Mutating a nanobody against a Thiomicrospira STAS domain

The target is a STAS domain-containing protein from Thiomicrospira, possibly a single domain of it: MSSQVTLPENLTIHHINDHFAELKQSILSENENLVFDAGQIDSIDTSGLQMLLALVENLKSREVSFNWQNVNSTLKDNALNIGLVSQLQLQ

The starting nanobody, numbered sequentially along its chain, is: QVQLQESGGGLVQAGDSLRLSCAASGRAILSFDVGWFRQAPGKEREFVAASFLFIDYGDSVKGRFTISRNNAKNTVYLQMNSLKPEDTAVYYCVATDPFGPITETRAEDYDYWGQGTQVTVSS

Modelled complex:
Amino acid sequence: MSSQVTLPENLTIHHINDHFAELKQSILSENENLVFDAGQIDSIDTSGLQMLLALVENLKSREVSFNWQNVNSTLKDNALNIGLVSQLQLQ
Amino acid sequence: QVQLQESGGGLVQAGDSLRLSCAASGRAILSFDVGWFRQAPGKEREFVAASFLFIDYGDSVKGRFTISRNNAKNTVYLQMNSLKPEDTAVYYCVATDPFGPITETRAEDYDYWGQGTQVTVSS
Repeated sequence: MSSQVTLPENLTIHHINDHFAELKQSILSENENLVFDAGQIDSIDTSGLQMLLALVENLKSREVSFNWQNVNSTLKDNALNIGLVSQLQLQ
Repeated sequence: QVQLQESGGGLVQAGDSLRLSCAASGRAILSFDVGWFRQAPGKEREFVAASFLFIDYGDSVKGRFTISRNNAKNTVYLQMNSLKPEDTAVYYCVATDPFGPITETRAEDYDYWGQGTQVTVSS
């Protein structure tokens, strides 16, 4: 059984603590498969990418598979700029 | 598992600057809550700085110290300006998984500790 996690519009330093708290709960309840929906992402900075990496590393450590849907240029370009495309599995 | 190794400590004069480095191995530190604590002789460990989603500083170092990262080198830095004799301490690089219940400023919240580097500030 898979679950979908919709990422919020603004993954930036000003909003990130609240987003991390909510997203932690969403992914900690998953044991099998998870889909990140990136379609709403309008802005992301280094703190947002750091949060996504922490989420992904948690899933990997628990052997929970995940993939992405609706990846846009905002997410992909910013992940590329700091070298996180492979670690986030955005290829 | 992450291993942390500090460097850059030494003996300096009051008013000088010093930059500490913490090289991490094993896992990418960008996904960890990382920071610095210090311990002066005969005192308890004191929170200096933390960086994960936000950067936070201990009251005694605000405005003088800056934490930063270089993700490509998997390295954390502590820039220490306007050093005072009361900054004399062993400085420890620390890290923990941010998925645990932590408050960032308590030493017991950090799972990984480096060996420490001595900073001595003479008057």

All structures and outcomes here come from computation, not from measurement.

The first trial is L53M+F54N, in the nanobody's CDR2. Its L53 packs against the target's I16, F20, Q50 and M51, and its F54 against N17. Predicted affinity is about the same, so the starting design remains the running best. M53 keeps every leucine contact except Q50, and N54 hydrogen bonds to N17, while the nanobody's F52 loses a backbone hydrogen bond to Q50. Methionine, also greasy and similar in size, seems a fair substitute.

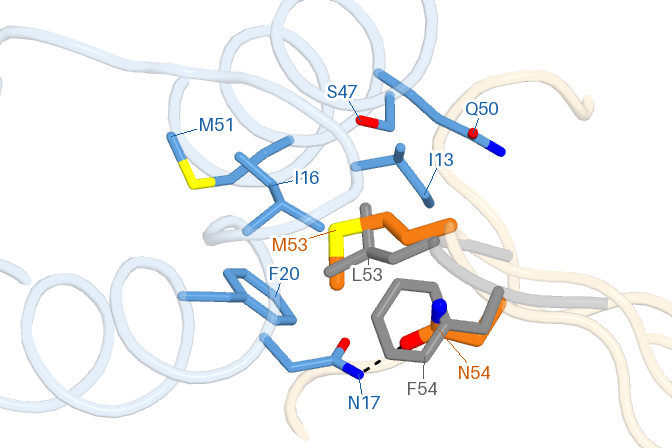
L53M+F54N near target I16, N17, F20 and M51, with old side chains gray, new ones orange and target residues blue. These views use one predicted model apiece and draw its polar contacts as dashes; some don't hold up in repeat predictions, and the text doesn't count them.

Next is L30Q, in CDR1. The leucine packs on the target's Q50, L53 and L84, and its backbone hydrogen bonds to Q50. Predicted affinity is higher, and this becomes the running best. Glutamine keeps the backbone bond and the contact with target L53, and adds a hydrogen bond to Q87. In CDR2, the backbone of L53 gains a bond to target S47 while F52 loses its bond to Q50. This partly polar patch probably suits a side chain that can both pack and hydrogen bond.

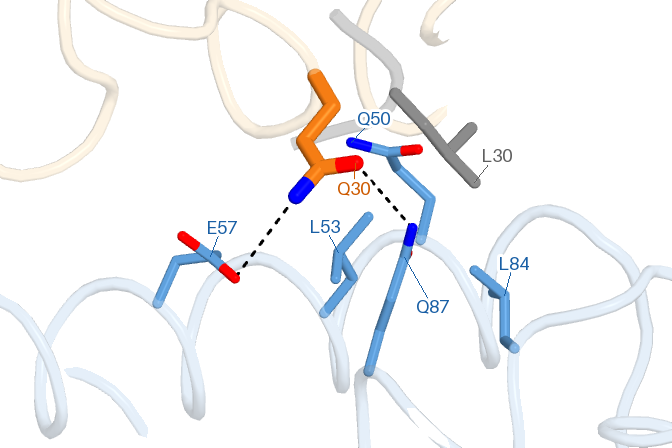
L30Q beside target Q50, L53, L84 and Q87.

F52L+P98N changes two loops. In CDR2, F52 rests on the target's F20, Q50 and A54; in CDR3, P98 touches F20 and makes a backbone hydrogen bond to K24. The pair is predicted to diminish binding sharply, and no reliable complex emerges. Losing either the aromatic ring or the proline's stiffness could be responsible.

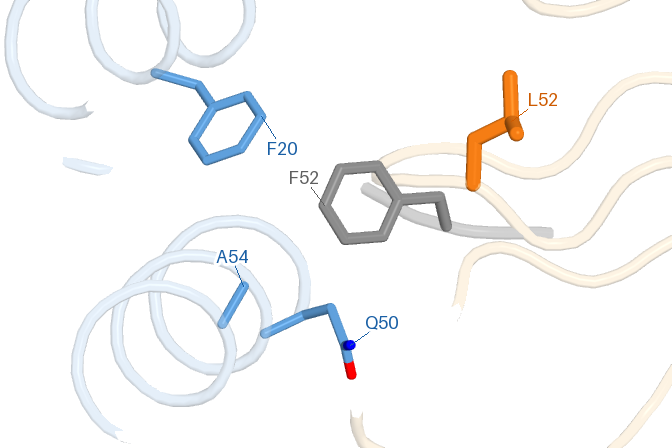
F52L overlaid on the earlier pose, with target F20, Q50 and A54.

L53I+F54H returns to CDR2, where L53 lies against target I16, F20, Q50 and M51, and F54 only grazes I13 and N17. Predicted affinity is far lower, with no dependable pose. Isoleucine branches closer to the backbone and may fit poorly, but the histidine could also be at fault.

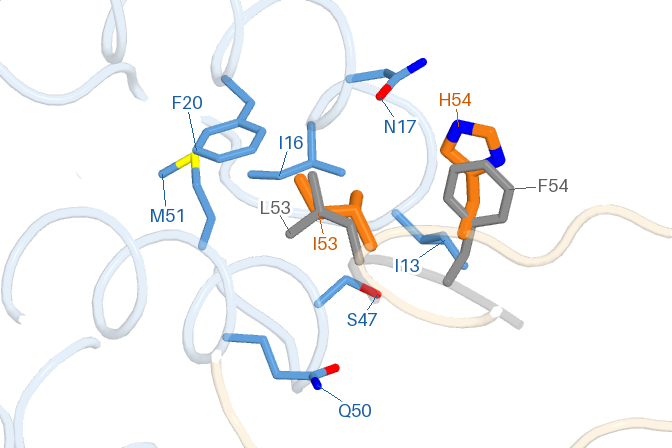
L53I+F54H among target I13, I16, N17, F20 and M51.

F99L alters the CDR3 residue with the broadest reach, touching the target's F20, K24, I27, L28, A54, L55 and N58. Predicted affinity is much lower, and the model cannot place the nanobody with confidence. Leucine may be too small for this largely hydrophobic pocket between helices.

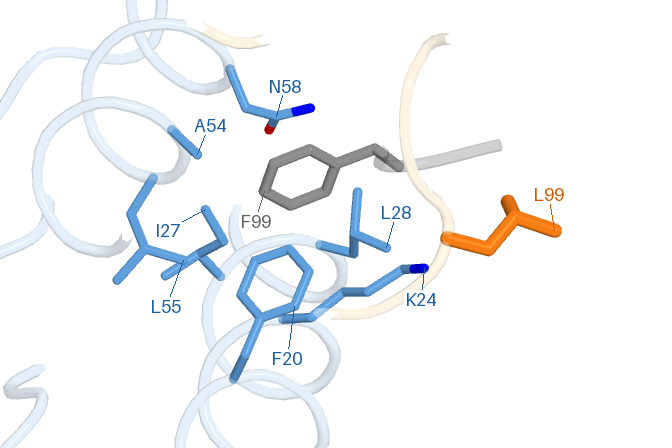
F99L overlaid on the earlier pose, with target F20, I27, L28 and L55.

D33L replaces a CDR1 aspartate that has no consistent contact with the target. It is predicted to boost binding and joins L30Q in the running best. The leucine makes no consistent contact either, and the backbone bond from nanobody L53 to target S47 disappears. The contacts do not explain the gain, though removing a charge might help the loops settle.

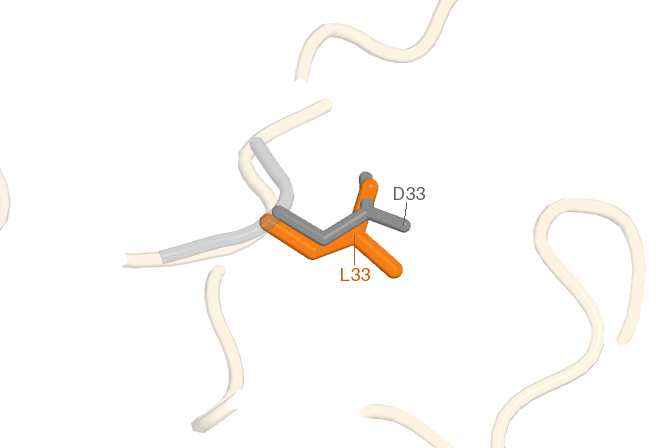
D33L, with no target residue near enough to draw.

F99L is now tried with D33L in place, the phenylalanine still sitting among target F20, I27, L28, L55 and their neighbors. Predicted affinity is lower. Leucine reaches the same target residues and the nanobody's D97 gains a hydrogen bond to N58, but its Q30 loses the bond to Q87. Touching the same pocket walls need not mean filling the pocket as well.

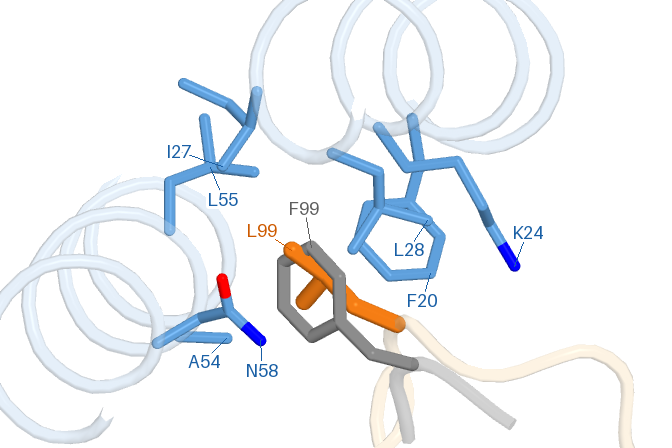
F99L surrounded by target F20, K24, I27, L28, L55 and N58.

In Q30D+P98A, the outgoing glutamine bonds to the target's Q50 and Q87 and packs on its L53, while the proline contacts F20 and K24. The combination is predicted to diminish binding greatly and gives no trustworthy pose. Aspartate is shorter and brings negative charge near target E57, and alanine loosens CDR3; either could matter.

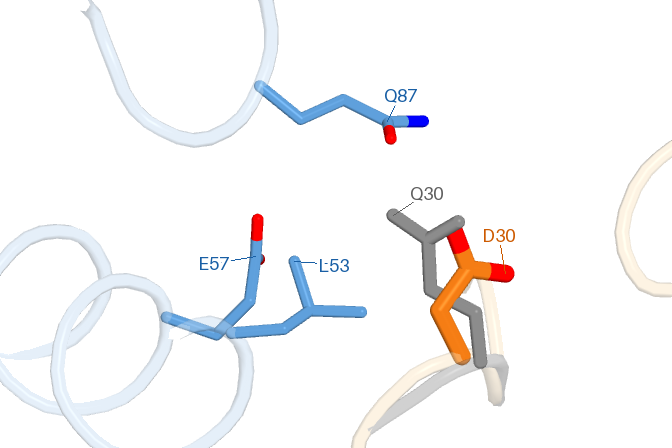
Q30D overlaid on the earlier pose, with target L53, E57 and Q87.

S31G+G100Q removes a side chain in CDR1 and adds one in CDR3. S31 packs on the target's L53, A54 and E57, and G100 just brushes K24. Predicted affinity is higher, so both mutations enter the running best. G31 touches the target only lightly, and Q100 has no lasting contact. The nanobody's Q30 now packs on and hydrogen bonds to E57 instead of bonding to Q87, and P98 loses its bond to K24. Glycine may let CDR1 shift toward E57, but neither mutation is tested alone.

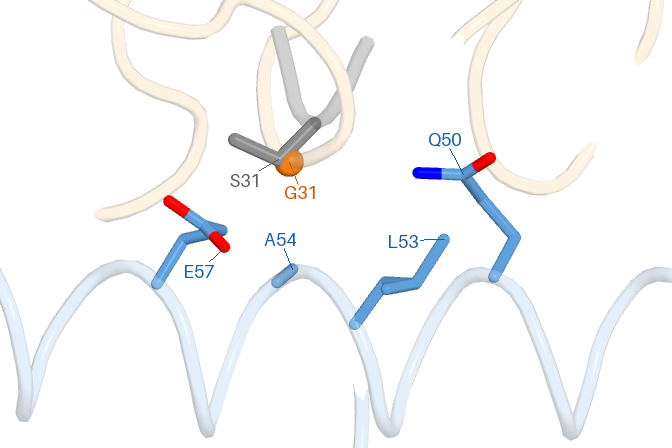
S31G facing target Q50, L53, A54 and E57.

Q30L+F99L puts leucine in place of both the glutamine bonded to target E57 and the phenylalanine in the pocket. Predicted affinity is lower. L30 returns to the target's Q50, L53 and L84, and L99 retains the pocket contacts. The nanobody's R27 gains a salt bridge to E57, while its F54 pulls away from I13, I16 and N17. The new charge pair apparently cannot offset the losses.

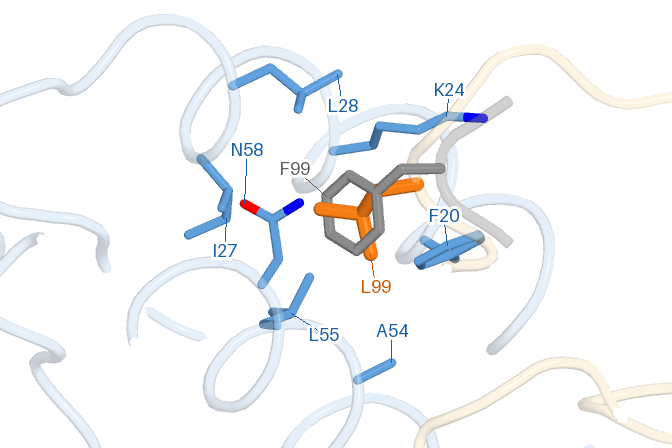
F99L with target F20, I27, L28, A54 and L55.

A28N+F99L pairs the pocket mutation with one at a CDR1 alanine that only skims target E57. Together they are predicted to diminish binding substantially. The nanobody's N28 hydrogen bonds to Q87 and its R27 forms a salt bridge with E57, but Q30 loses its hold on E57. Extra polar contacts at the edge do not seem to compensate, although the asparagine's own effect is unknown.

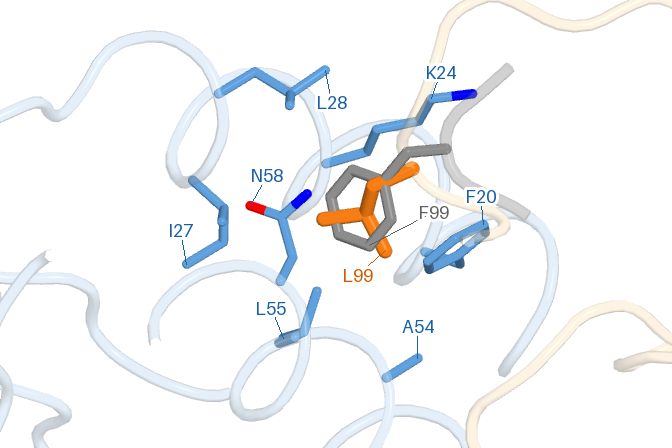
F99L between target F20, K24, L28 and N58.

L53S shrinks the CDR2 leucine that packs on target I16, F20, Q50 and M51. Predicted affinity is far lower, without a credible pose. A small, polar serine would probably leave this greasy patch uncovered.

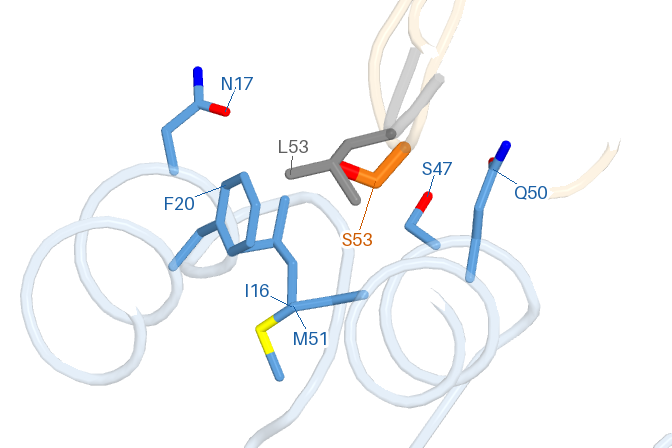
L53S near target I16, F20, Q50 and M51.

F52Y adds a hydroxyl to the ring lying against the target's F20, Q50 and A54. This is predicted to diminish binding severely, and the docking becomes uncertain. The site may lack either room or a hydrogen bond partner for the extra group.

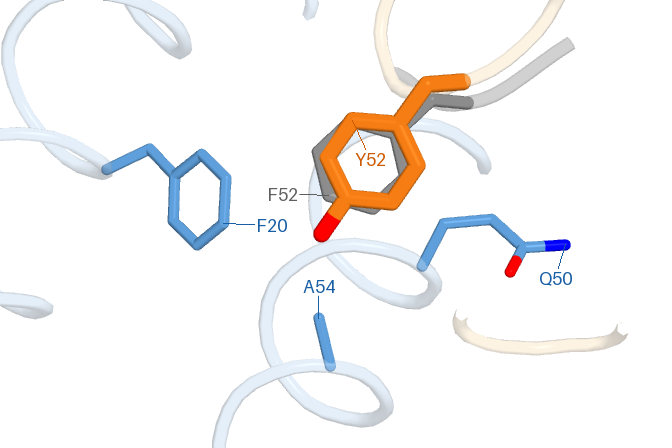
F52Y against target F20, Q50 and A54.

F99L is then tried alone on the running best that includes S31G+G100Q, where the ring fills the same pocket. Predicted affinity is much lower. Leucine again meets the same target residues, yet the nanobody's Q30 lets go of E57 and its F54 of I13. The smaller side chain may subtly shift how the whole nanobody sits.

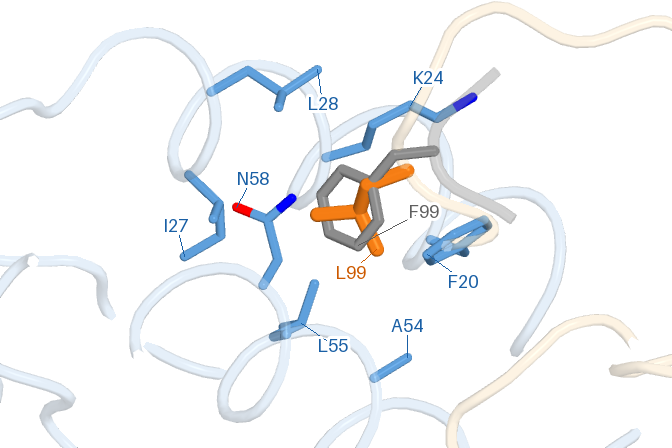
F99L amid target F20, I27, L28, L55 and N58.

G31E+F99L combines the pocket mutation with a change to the glycine that lightly touches target Q50, L53, A54 and E57. Predicted affinity is far lower, and no convincing complex forms. Glutamate could crowd the helix or repel E57, but F99L alone already causes a large predicted loss.

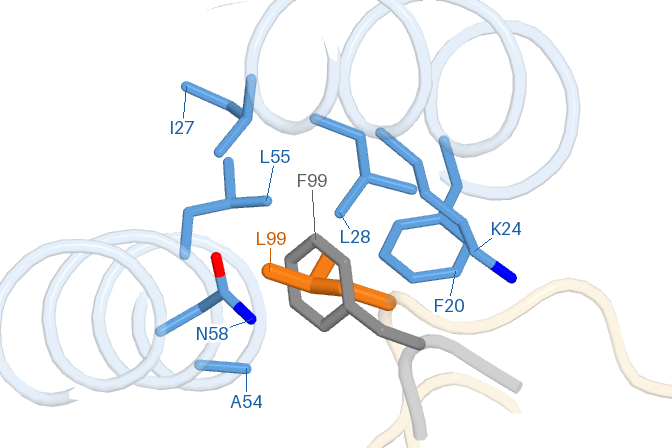
F99L near target F20, K24, I27 and L55.

L53S+P98I replaces two nanobody residues that touch target F20, with the leucine also covering I16, Q50 and M51. The pair is predicted to diminish binding heavily and yields no reliable pose. L53S does that by itself, so little can be learned about the isoleucine.

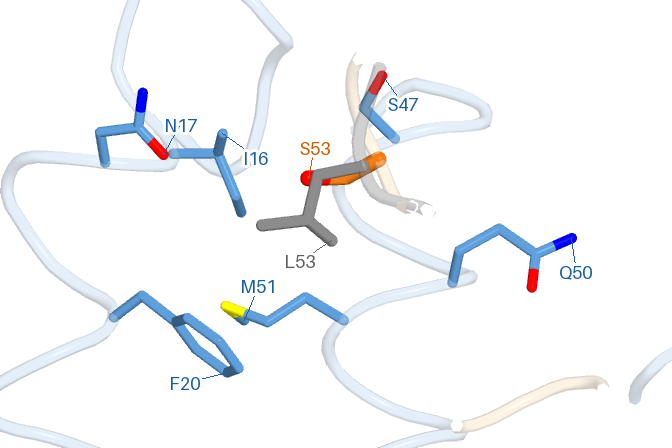
L53S beside target I16, N17, F20 and M51.

L53R puts a long, charged side chain where the nanobody's leucine meets target I16, F20, Q50 and M51. Predicted affinity is much lower, and the binding position is unresolved. Burying a charge against this mostly nonpolar surface is probably costly.

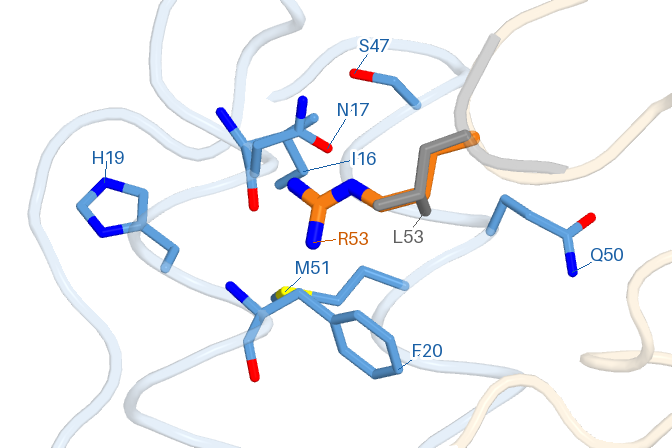
L53R overlaid on the earlier pose, with target I16, H19, F20 and M51.

F52S removes the CDR2 ring from its place against target F20, Q50 and A54. Here predicted affinity is far lower, with no secure pose. Serine likely leaves a gap, which together with the tyrosine result suggests a site closely matched to phenylalanine.

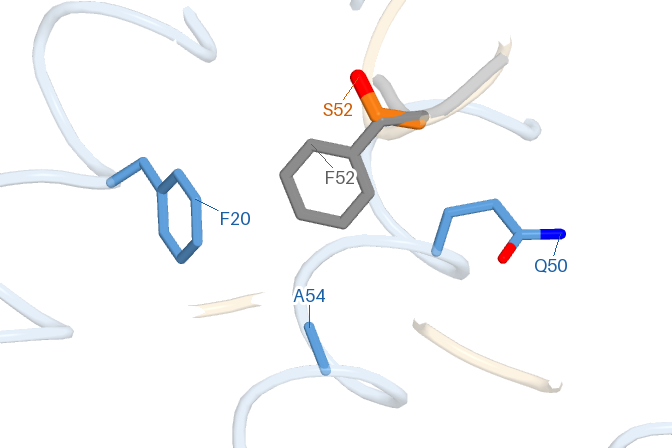
F52S with target F20, Q50 and A54.

The overall best carries L30Q+S31G+D33L+G100Q. Its predicted affinity is much higher than that of the start, and its modelled interface is moderately confident.

Its sequence is: QVQLQESGGGLVQAGDSLRLSCAASGRAIQGFLVGWFRQAPGKEREFVAASFLFIDYGDSVKGRFTISRNNAKNTVYLQMNSLKPEDTAVYYCVATDPFQPITETRAEDYDYWGQGTQVTVSS

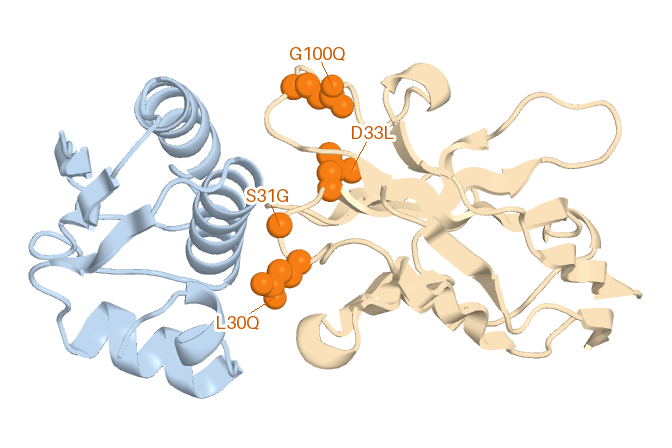
The final complex, with the target pale blue, the nanobody pale orange and the side chains that differ from the start shown as orange spheres.

For this target, the predictions favor a hydrophobic core gathered around its F20. The nanobody's F99 fills the pocket lined by F20, I27, L28 and L55, and every design with leucine there fares worse. F52 is best kept as phenylalanine, avoiding both tyrosine and serine. Nanobody position 53 wants a greasy side chain against I16 and M51: leucine, or perhaps methionine, rather than serine or arginine. P98 is prudent to keep, although it is never changed alone.

At the edge, the predictions favor glutamine at nanobody position 30, within hydrogen bonding reach of target E57 or Q87. They also favor leucine over aspartate at 33, and G31 together with Q100. The predicted gains all come from leaving the core intact and adjusting the positions around it.